Nanobody recognition of the toxin RelE

The target is the addiction module toxin RelE from the Parcubacteria group.

Target sequence: MSIKNFEIRFFDEALDFIYQLSEADKAKILAHIKTMETDFDTVYTKLLKSPIRELVVKKYRLLFFIKKNTIYFVRGFIKKSQKTPIQEIHKAEDIYKMMQ

Starting nanobody, numbered sequentially like the target: QVQLVESGGGLVQAGGSLRLACIASGRTFSIRDTAWFRQAPGKEREFVAAIQFLLDSTYYGESVKGRFTISRDNAKNTVYLQMNRLKPEDTAVYFCAASRSYSAPIRDPDSYGFWGQGTQVTVSS

Folding the sequences together gives this model.
């Protein structure tokens, strides 16, 4: 079985979200994302609505999808309730469709 | 605006080493994903290596993996390509490139919007 390695890419809004965080929280999020490159299954993520997935770190949520061998982070937000806002899922879906 | 200048090319015997530098200059700018591509006469441009801005993850073309190392010095706005155990097949013009976005595929030359003029590397047998 070959070892899986993912390429990581960021859309601007996800990157902007990460950069507005404290240095400590930014470092924690980036460490999780770095781990996803080689050990994806060890990082807590959730499937929200195919193909949109969510990385969960503290109060932060980062929406992503996988195409081929690349993880694309598209949205980031602070959790306000137990459910991911439908508007965030729709924005991520729109980005996914634009890449077809 | 991003301007890239390569240096460190030259003539070297097979088995030798060279270190290329890609220096970003011009107005103040953010560090971008940076890649090296190479092109030998009569051949298509080939991906060599890249370093991702945010994660510092590194990527290598299959023909150079294990021999070349890409690294970054943010204080100098410089990306280096250390080339060890050089072979005549490594002879090419080496180009430094910087991404126009963080979402485009890192190995695809079309992902890069800023290019240096290139530096010649010649490996003699």
């Amino acid at each position: 079985m070959s070892i899986k390695n993912f390429e990581i890419r960021f859309f601007d809004e996800a990157l902007d979200f990460i950069y507005q965080l404290s240095e400590a929280d930014k470092a924690k999020i980036l460490a999780h994302i770095k781990t996803m490159e080689t050990d994806f299954d060890t990082v807590y993520t959730k499937l929200l609505k195919s193909p949109i997935r969510e990385l969960v770190v503290k109060k932060y949520r980062l929406l992503f999808f996988i195409k081929k061998n690349t993880i694309y982070f598209v949205r980031g937000f602070i959790k306000k309730s137990q459910k991911t806002p439908i508007q965030e899922i729709h924005k991520a879906e729109d980005i996914y469709k634009m890449m077809q | 605006q991003v301007q890239l200048v390569e240096s460190g090319g030259g003539l070297v015997q097979a088995g030798g080493s060279l270190r290329l530098a890609c220096i970003a200059s011009g107005r103040t700018f953010s560090i971008r994903d940076t890649a090296w591509f190479r092109q030998a006469p009569g051949k298509e441009r080939e991906f060599v290596a890249a370093i991702q801005f945010l994660l510092d993850s590194t990527y290598y073309g299959e023909s150079v993996k294990g021999r070349f190392t890409i690294s970054r010095d943010n204080a100098k706005n410089t990306v280096y390509l250390q080339m060890n155990r050089l072979k005549p097949e490594d002879t090419a013009v080496y180009f430094c490139a910087a991404s126009r976005s963080y979402s485009a595929p890192i190995r695809d030359p079309d992902s890069y919007g800023f290019w240096g003029q290139g530096t010649q590397v010649t490996v003699s047998s």

Every structure and binding outcome here is a computed prediction, and none has been measured.

The first candidate makes F53Y+L54I in the binder's CDR2, where F53 rests on target Y19 and L54 on target F10, L15, Y19 and L30. Predicted affinity increases over the starting design, making this the current lead. Y53 has no steady contact, I54 keeps all but L30, and binder Y59 gains a hydrogen bond to the backbone of target I8. The loop may sit better, but neither change can be credited alone.

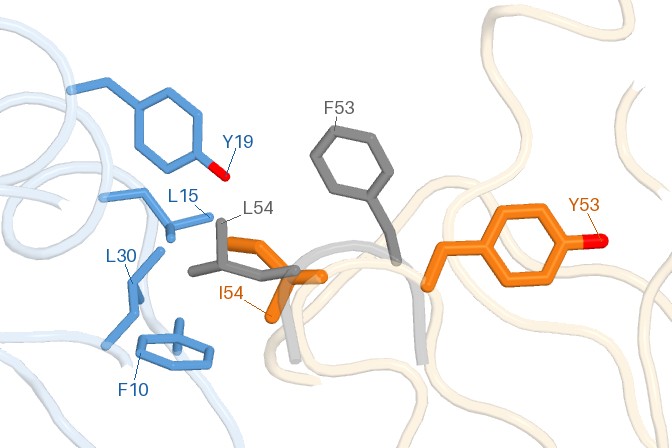
F53Y+L54I beside target F10, L15, Y19 and L30, with old side chains gray, new ones orange and target residues blue. Dashes in these pictures mark polar contacts in a single prediction; the description keeps to bonds found in a majority of the models.

Next comes Q52M+S103L. In CDR2, Q52 hydrogen-bonds to the backbone of target I8, while S103 in CDR3 pairs backbones with target F10 and touches F11. The variant shows greatly reduced predicted binding and is dropped. No reliable complex emerges, so contacts cannot explain the loss.

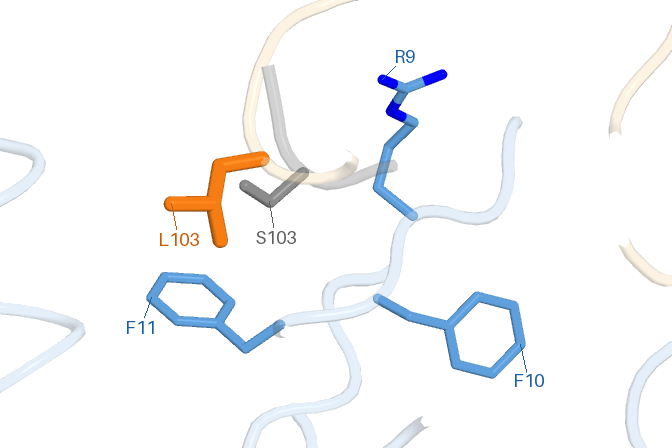
S103L beside target R9, F10 and F11.

S103L+D108E replaces the same serine at target F10 and F11, along with a CDR3 aspartate that has no steady partner. The predicted strength of binding shrinks, and the lead stands. L103 packs against target F11 and Y72 but gives up the backbone bond, and E108 finds no partner. Binder Y59 and S101 also lose hydrogen bonds, perhaps outweighing the new packing.

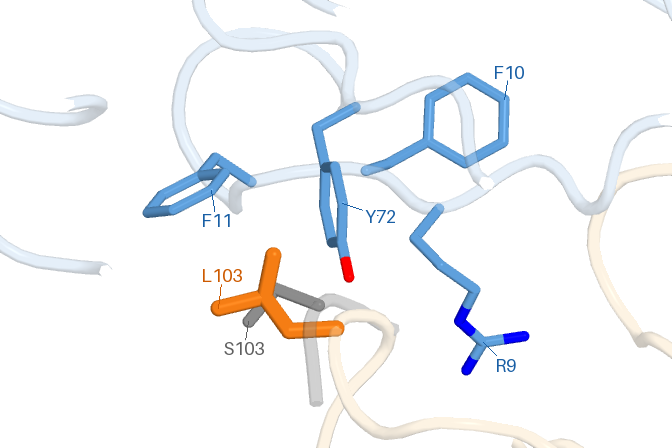
S103L beside target R9, F10, F11 and Y72.

In L55W+I106H, the CDR2 leucine being replaced lies against target I8, F10 and L30, with a backbone hydrogen bond to K34, and the CDR3 isoleucine lies against target R9. The modelled interaction is severely undermined, and the pair is discarded. The binding mode becomes uncertain. Tryptophan may be too bulky for the leucine's site, though histidine could contribute.

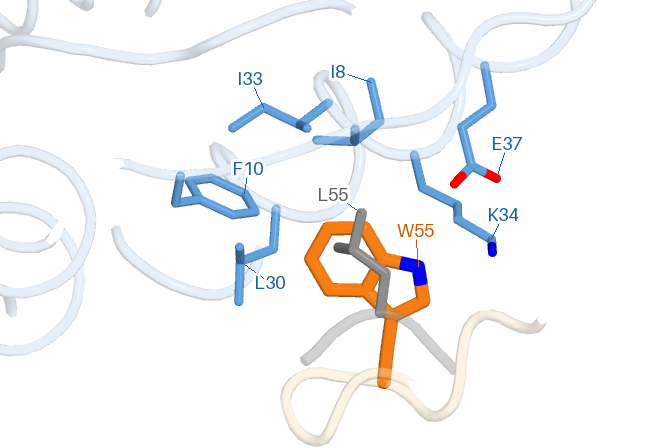
L55W among target I8, F10, L30, I33, K34 and E37.

L55R+Y102Q alters that leucine together with Y102 in CDR3, which packs on target F10 and L15 and hydrogen-bonds through its backbone to R9 and F10. Predicted affinity decreases sharply against the lead, which stays. No dependable placement is found, plausibly because both changes put polar groups against hydrophobic surface.

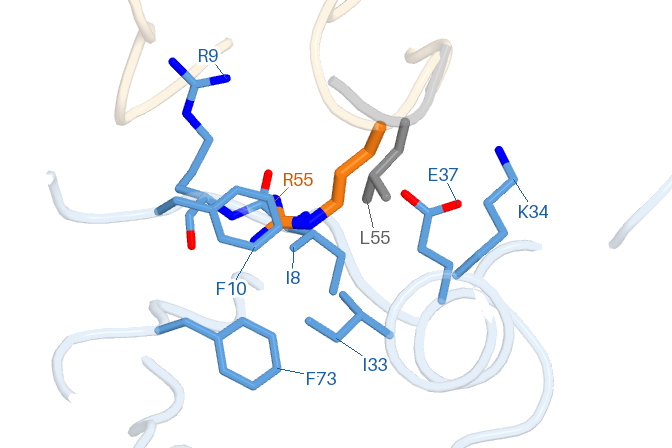
L55R, overlaid on the earlier design's pose, among target I8, R9, F10, I33, K34, E37 and F73.

D33N+I106V changes two neighbors of target R9: D33 in CDR1 forms a salt bridge with it, and I106 packs against it. This variant shows much weaker predicted binding and is set aside. Its position on the target is unresolved. Asparagine lacks the charge and valine is shorter, so R9 probably loses support from both.

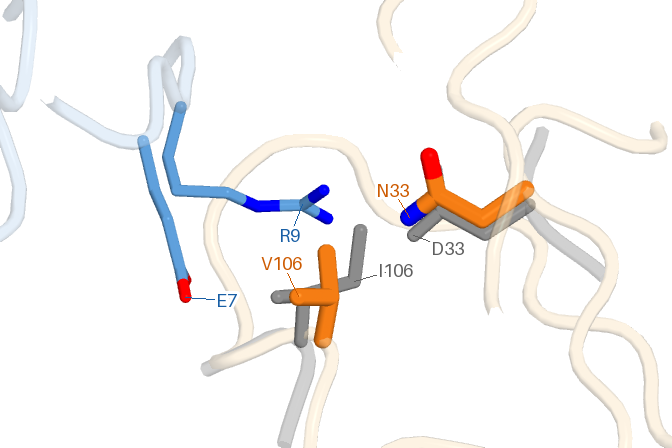
D33N+I106V beside target E7 and R9.

Q52M+D110S replaces the glutamine bonded to the backbone of target I8 and a CDR3 aspartate with no steady contact. The predicted strength of binding grows substantially, and this becomes the current lead. M52 packs on target I8 and F10, S110 stays out of contact, and binder R32 gains a salt bridge to target D12. Flexible, nonpolar methionine seems suited to this hydrophobic strand surface, although removing the charge at binder position 110 may also help.

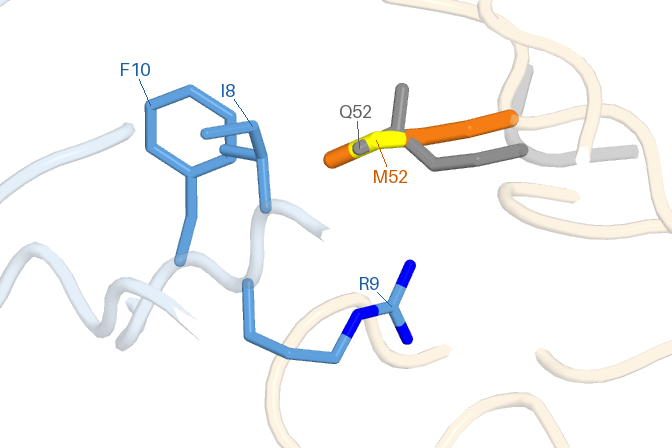
Q52M beside target I8, R9 and F10.

R32L+L55W changes the CDR1 arginine paired with target D12 and the leucine now touching target I8, L30 and K34. The predicted interaction is badly undermined, so neither change is kept. No convincing complex forms. Leucine cannot make the salt bridge, and tryptophan may again crowd its site.

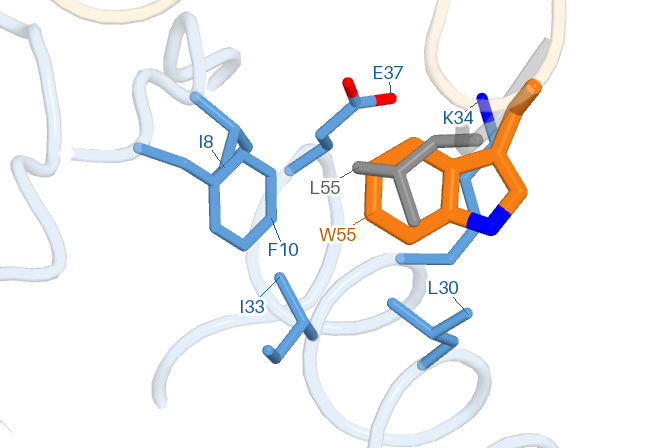
L55W among target I8, F10, L30, I33, K34 and E37.

L55I+Y102R replaces the same leucine and the tyrosine lying on target F10 and L15. Relative to the lead, computed affinity decreases steeply, and the candidate is dropped. I55 touches target I8 and E37 but loses L30 and K34. R102 retains the backbone bonds and L15 contact without packing on F10, and binder R32 loses its salt bridge. Leucine's shape and tyrosine's ring may both matter.

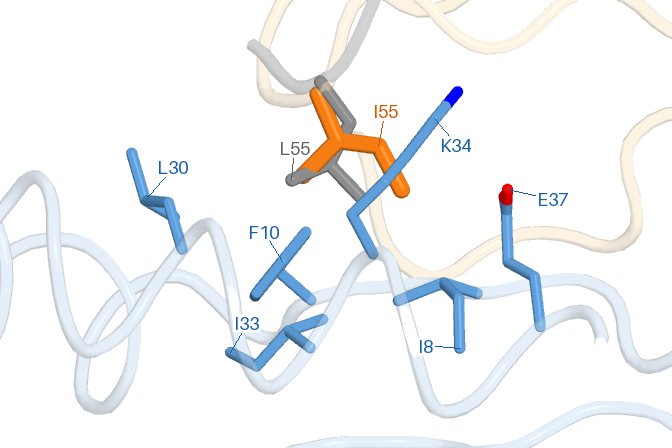
L55I among target I8, F10, L30, I33, K34 and E37.

D33S+M52L exchanges the aspartate paired with target R9 and the methionine on target I8 and F10. The variant shows far poorer predicted binding, leaving the lead in place. With no trustworthy pose, the reasons are conjecture: serine removes the charge, and branched leucine may fit less readily than methionine.

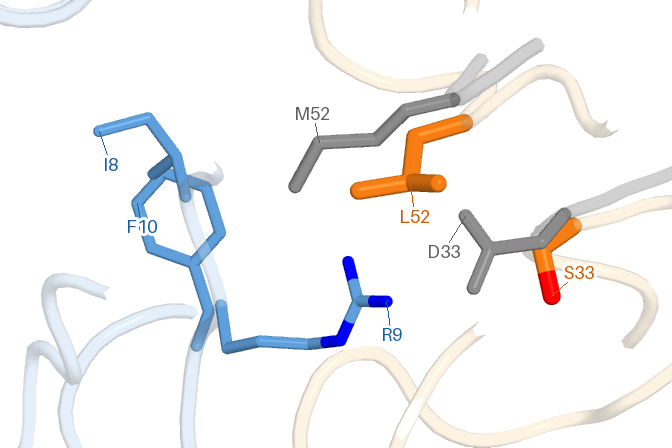
D33S+M52L beside target I8, R9 and F10.

R32K+M52L alters that methionine and the arginine bridging to target D12. The predicted strength of binding shrinks markedly, and the pair is not retained. Again the complex is poorly defined. Lysine preserves the charge, so arginine's reach, methionine's shape or both may be important.

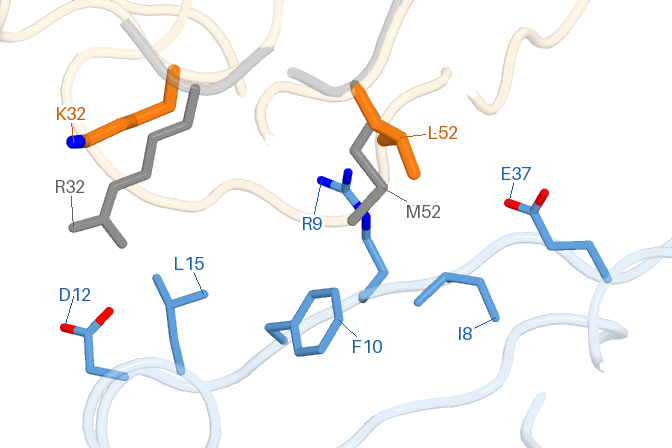
R32K+M52L, overlaid on the earlier design's pose, near target I8, R9, F10, D12, L15 and E37.

T34V+S103L changes a CDR1 threonine without a steady contact and the serine at target F10 and F11. The modelled interaction is reinforced, giving a new current lead. V34 makes no steady contact, while L103 trades the backbone bond for packing across target F11 and Y72. Leucine plausibly suits this aromatic patch, but it also appeared in two weaker candidates, once with M52. Its value seems to depend on the surrounding sequence, perhaps V34 or S110, in a way the contacts do not explain.

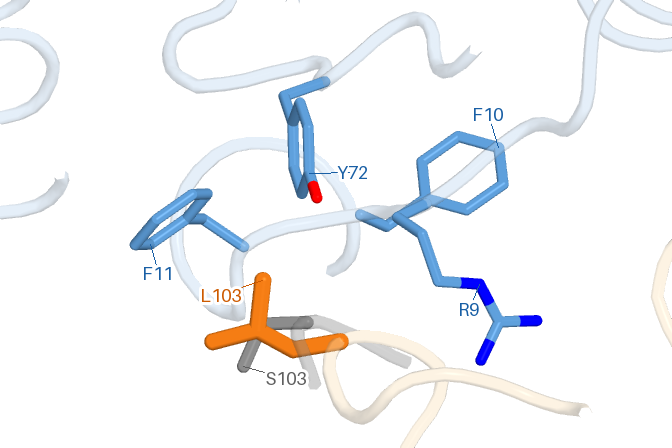
S103L beside target R9, F10, F11 and Y72.

S101R+Y102K replaces a CDR3 serine that only grazes target R9 and the tyrosine anchored at target R9, F10 and L15. Predicted affinity decreases greatly from the lead, which is kept. R101 gains a salt bridge to target D16, but K102 merely brushes the target, losing the backbone bonds and packing. Binder R32 also parts from target D12. The new charge pair apparently cannot compensate.

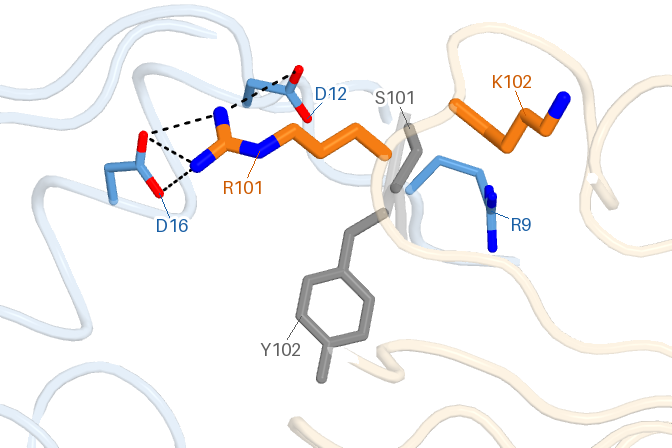
S101R+Y102K near target R9, D12 and D16, with the old binder overlaid on the new pose.

M52Q+L103S restores the starting residues where methionine covers target I8 and F10 and leucine covers target F11 and Y72. This variant shows strongly reduced predicted binding and is discarded. Q52 regains its bond to the I8 backbone, while S103 touches only F11. In this background the hydrophobic pair is favored, probably for its packing, although the individual shares are unknown.

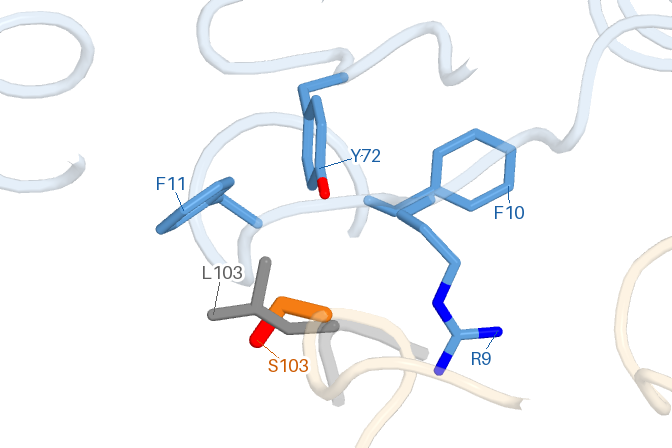
L103S beside target R9, F10, F11 and Y72.

M52A+T58Q changes the methionine on target I8 and F10 and a CDR2 threonine lacking a steady partner. The computed strength of binding shrinks drastically, and the lead holds. No settled pose results. Alanine is probably too short to cover the strand, though an effect of Q58 cannot be excluded.

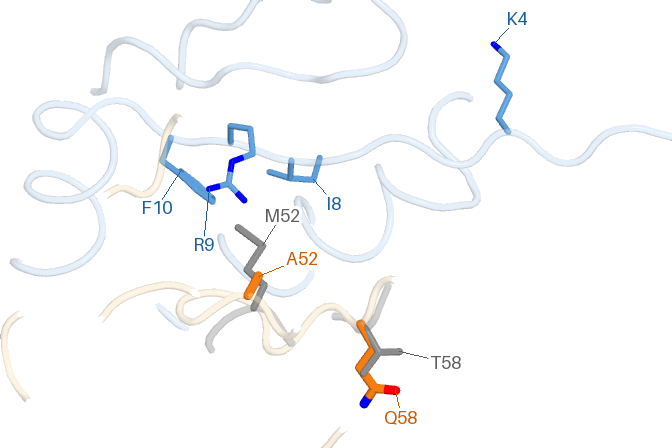
M52A+T58Q near target K4, I8, R9 and F10.

Y102G+L103A replaces the CDR3 side chains resting on target F10, L15, F11 and Y72. The predicted interaction is heavily undermined, and the changes are dropped. G102 keeps its backbone bonds, and A103 pairs with the F10 backbone and touches F11. However, the packing at position 102, the Y72 contact and binder R32's salt bridge all disappear. Backbone pairing alone appears insufficient.

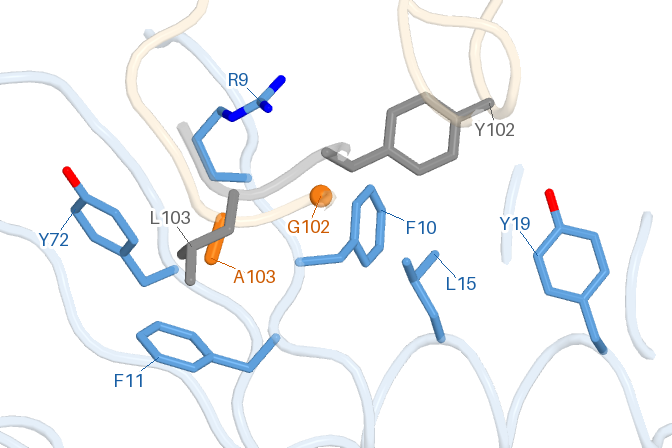
Y102G+L103A near target R9, F10, F11, L15, Y19 and Y72.

The best design overall carries T34V+Q52M+F53Y+L54I+S103L+D110S. It has a confidently modelled interface and is predicted to bind far better than the start.

Final sequence: QVQLVESGGGLVQAGGSLRLACIASGRTFSIRDVAWFRQAPGKEREFVAAIMYILDSTYYGESVKGRFTISRDNAKNTVYLQMNRLKPEDTAVYFCAASRSYLAPIRDPSSYGFWGQGTQVTVSS

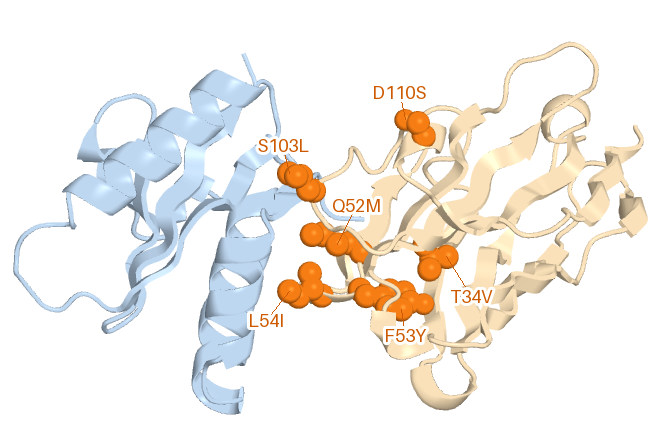
The whole final complex, with the target pale blue, the binder pale orange and side chains that differ from the start as orange spheres.

The predictions favor a binder that covers the target's strand around I8 and F10, and the neighboring helices, with well-fitted hydrophobic side chains. M52 lies on target I8 and F10, I54 on Y19 and L30, and L55 on I8, L30 and I33. In CDR3, Y102 supplies a ring for target F10 and L15 along with backbone bonds to the strand, I106 rests on R9 and, in this background, L103 covers F11 and Y72. Complementary polar groups surround this core: binder R32, D33 and R107 form salt bridges with target D12, R9 and E7 respectively, while binder S57 and Y59 hydrogen-bond to target E37.

The predictions disfavor tryptophan, arginine or isoleucine at binder position 55, loss of the ring at 102, leucine or alanine at 52, a neutral residue at 33 and replacement of R32. Since every candidate carries two changes, these preferences are inferred from combinations, and each may shift with the surrounding sequence.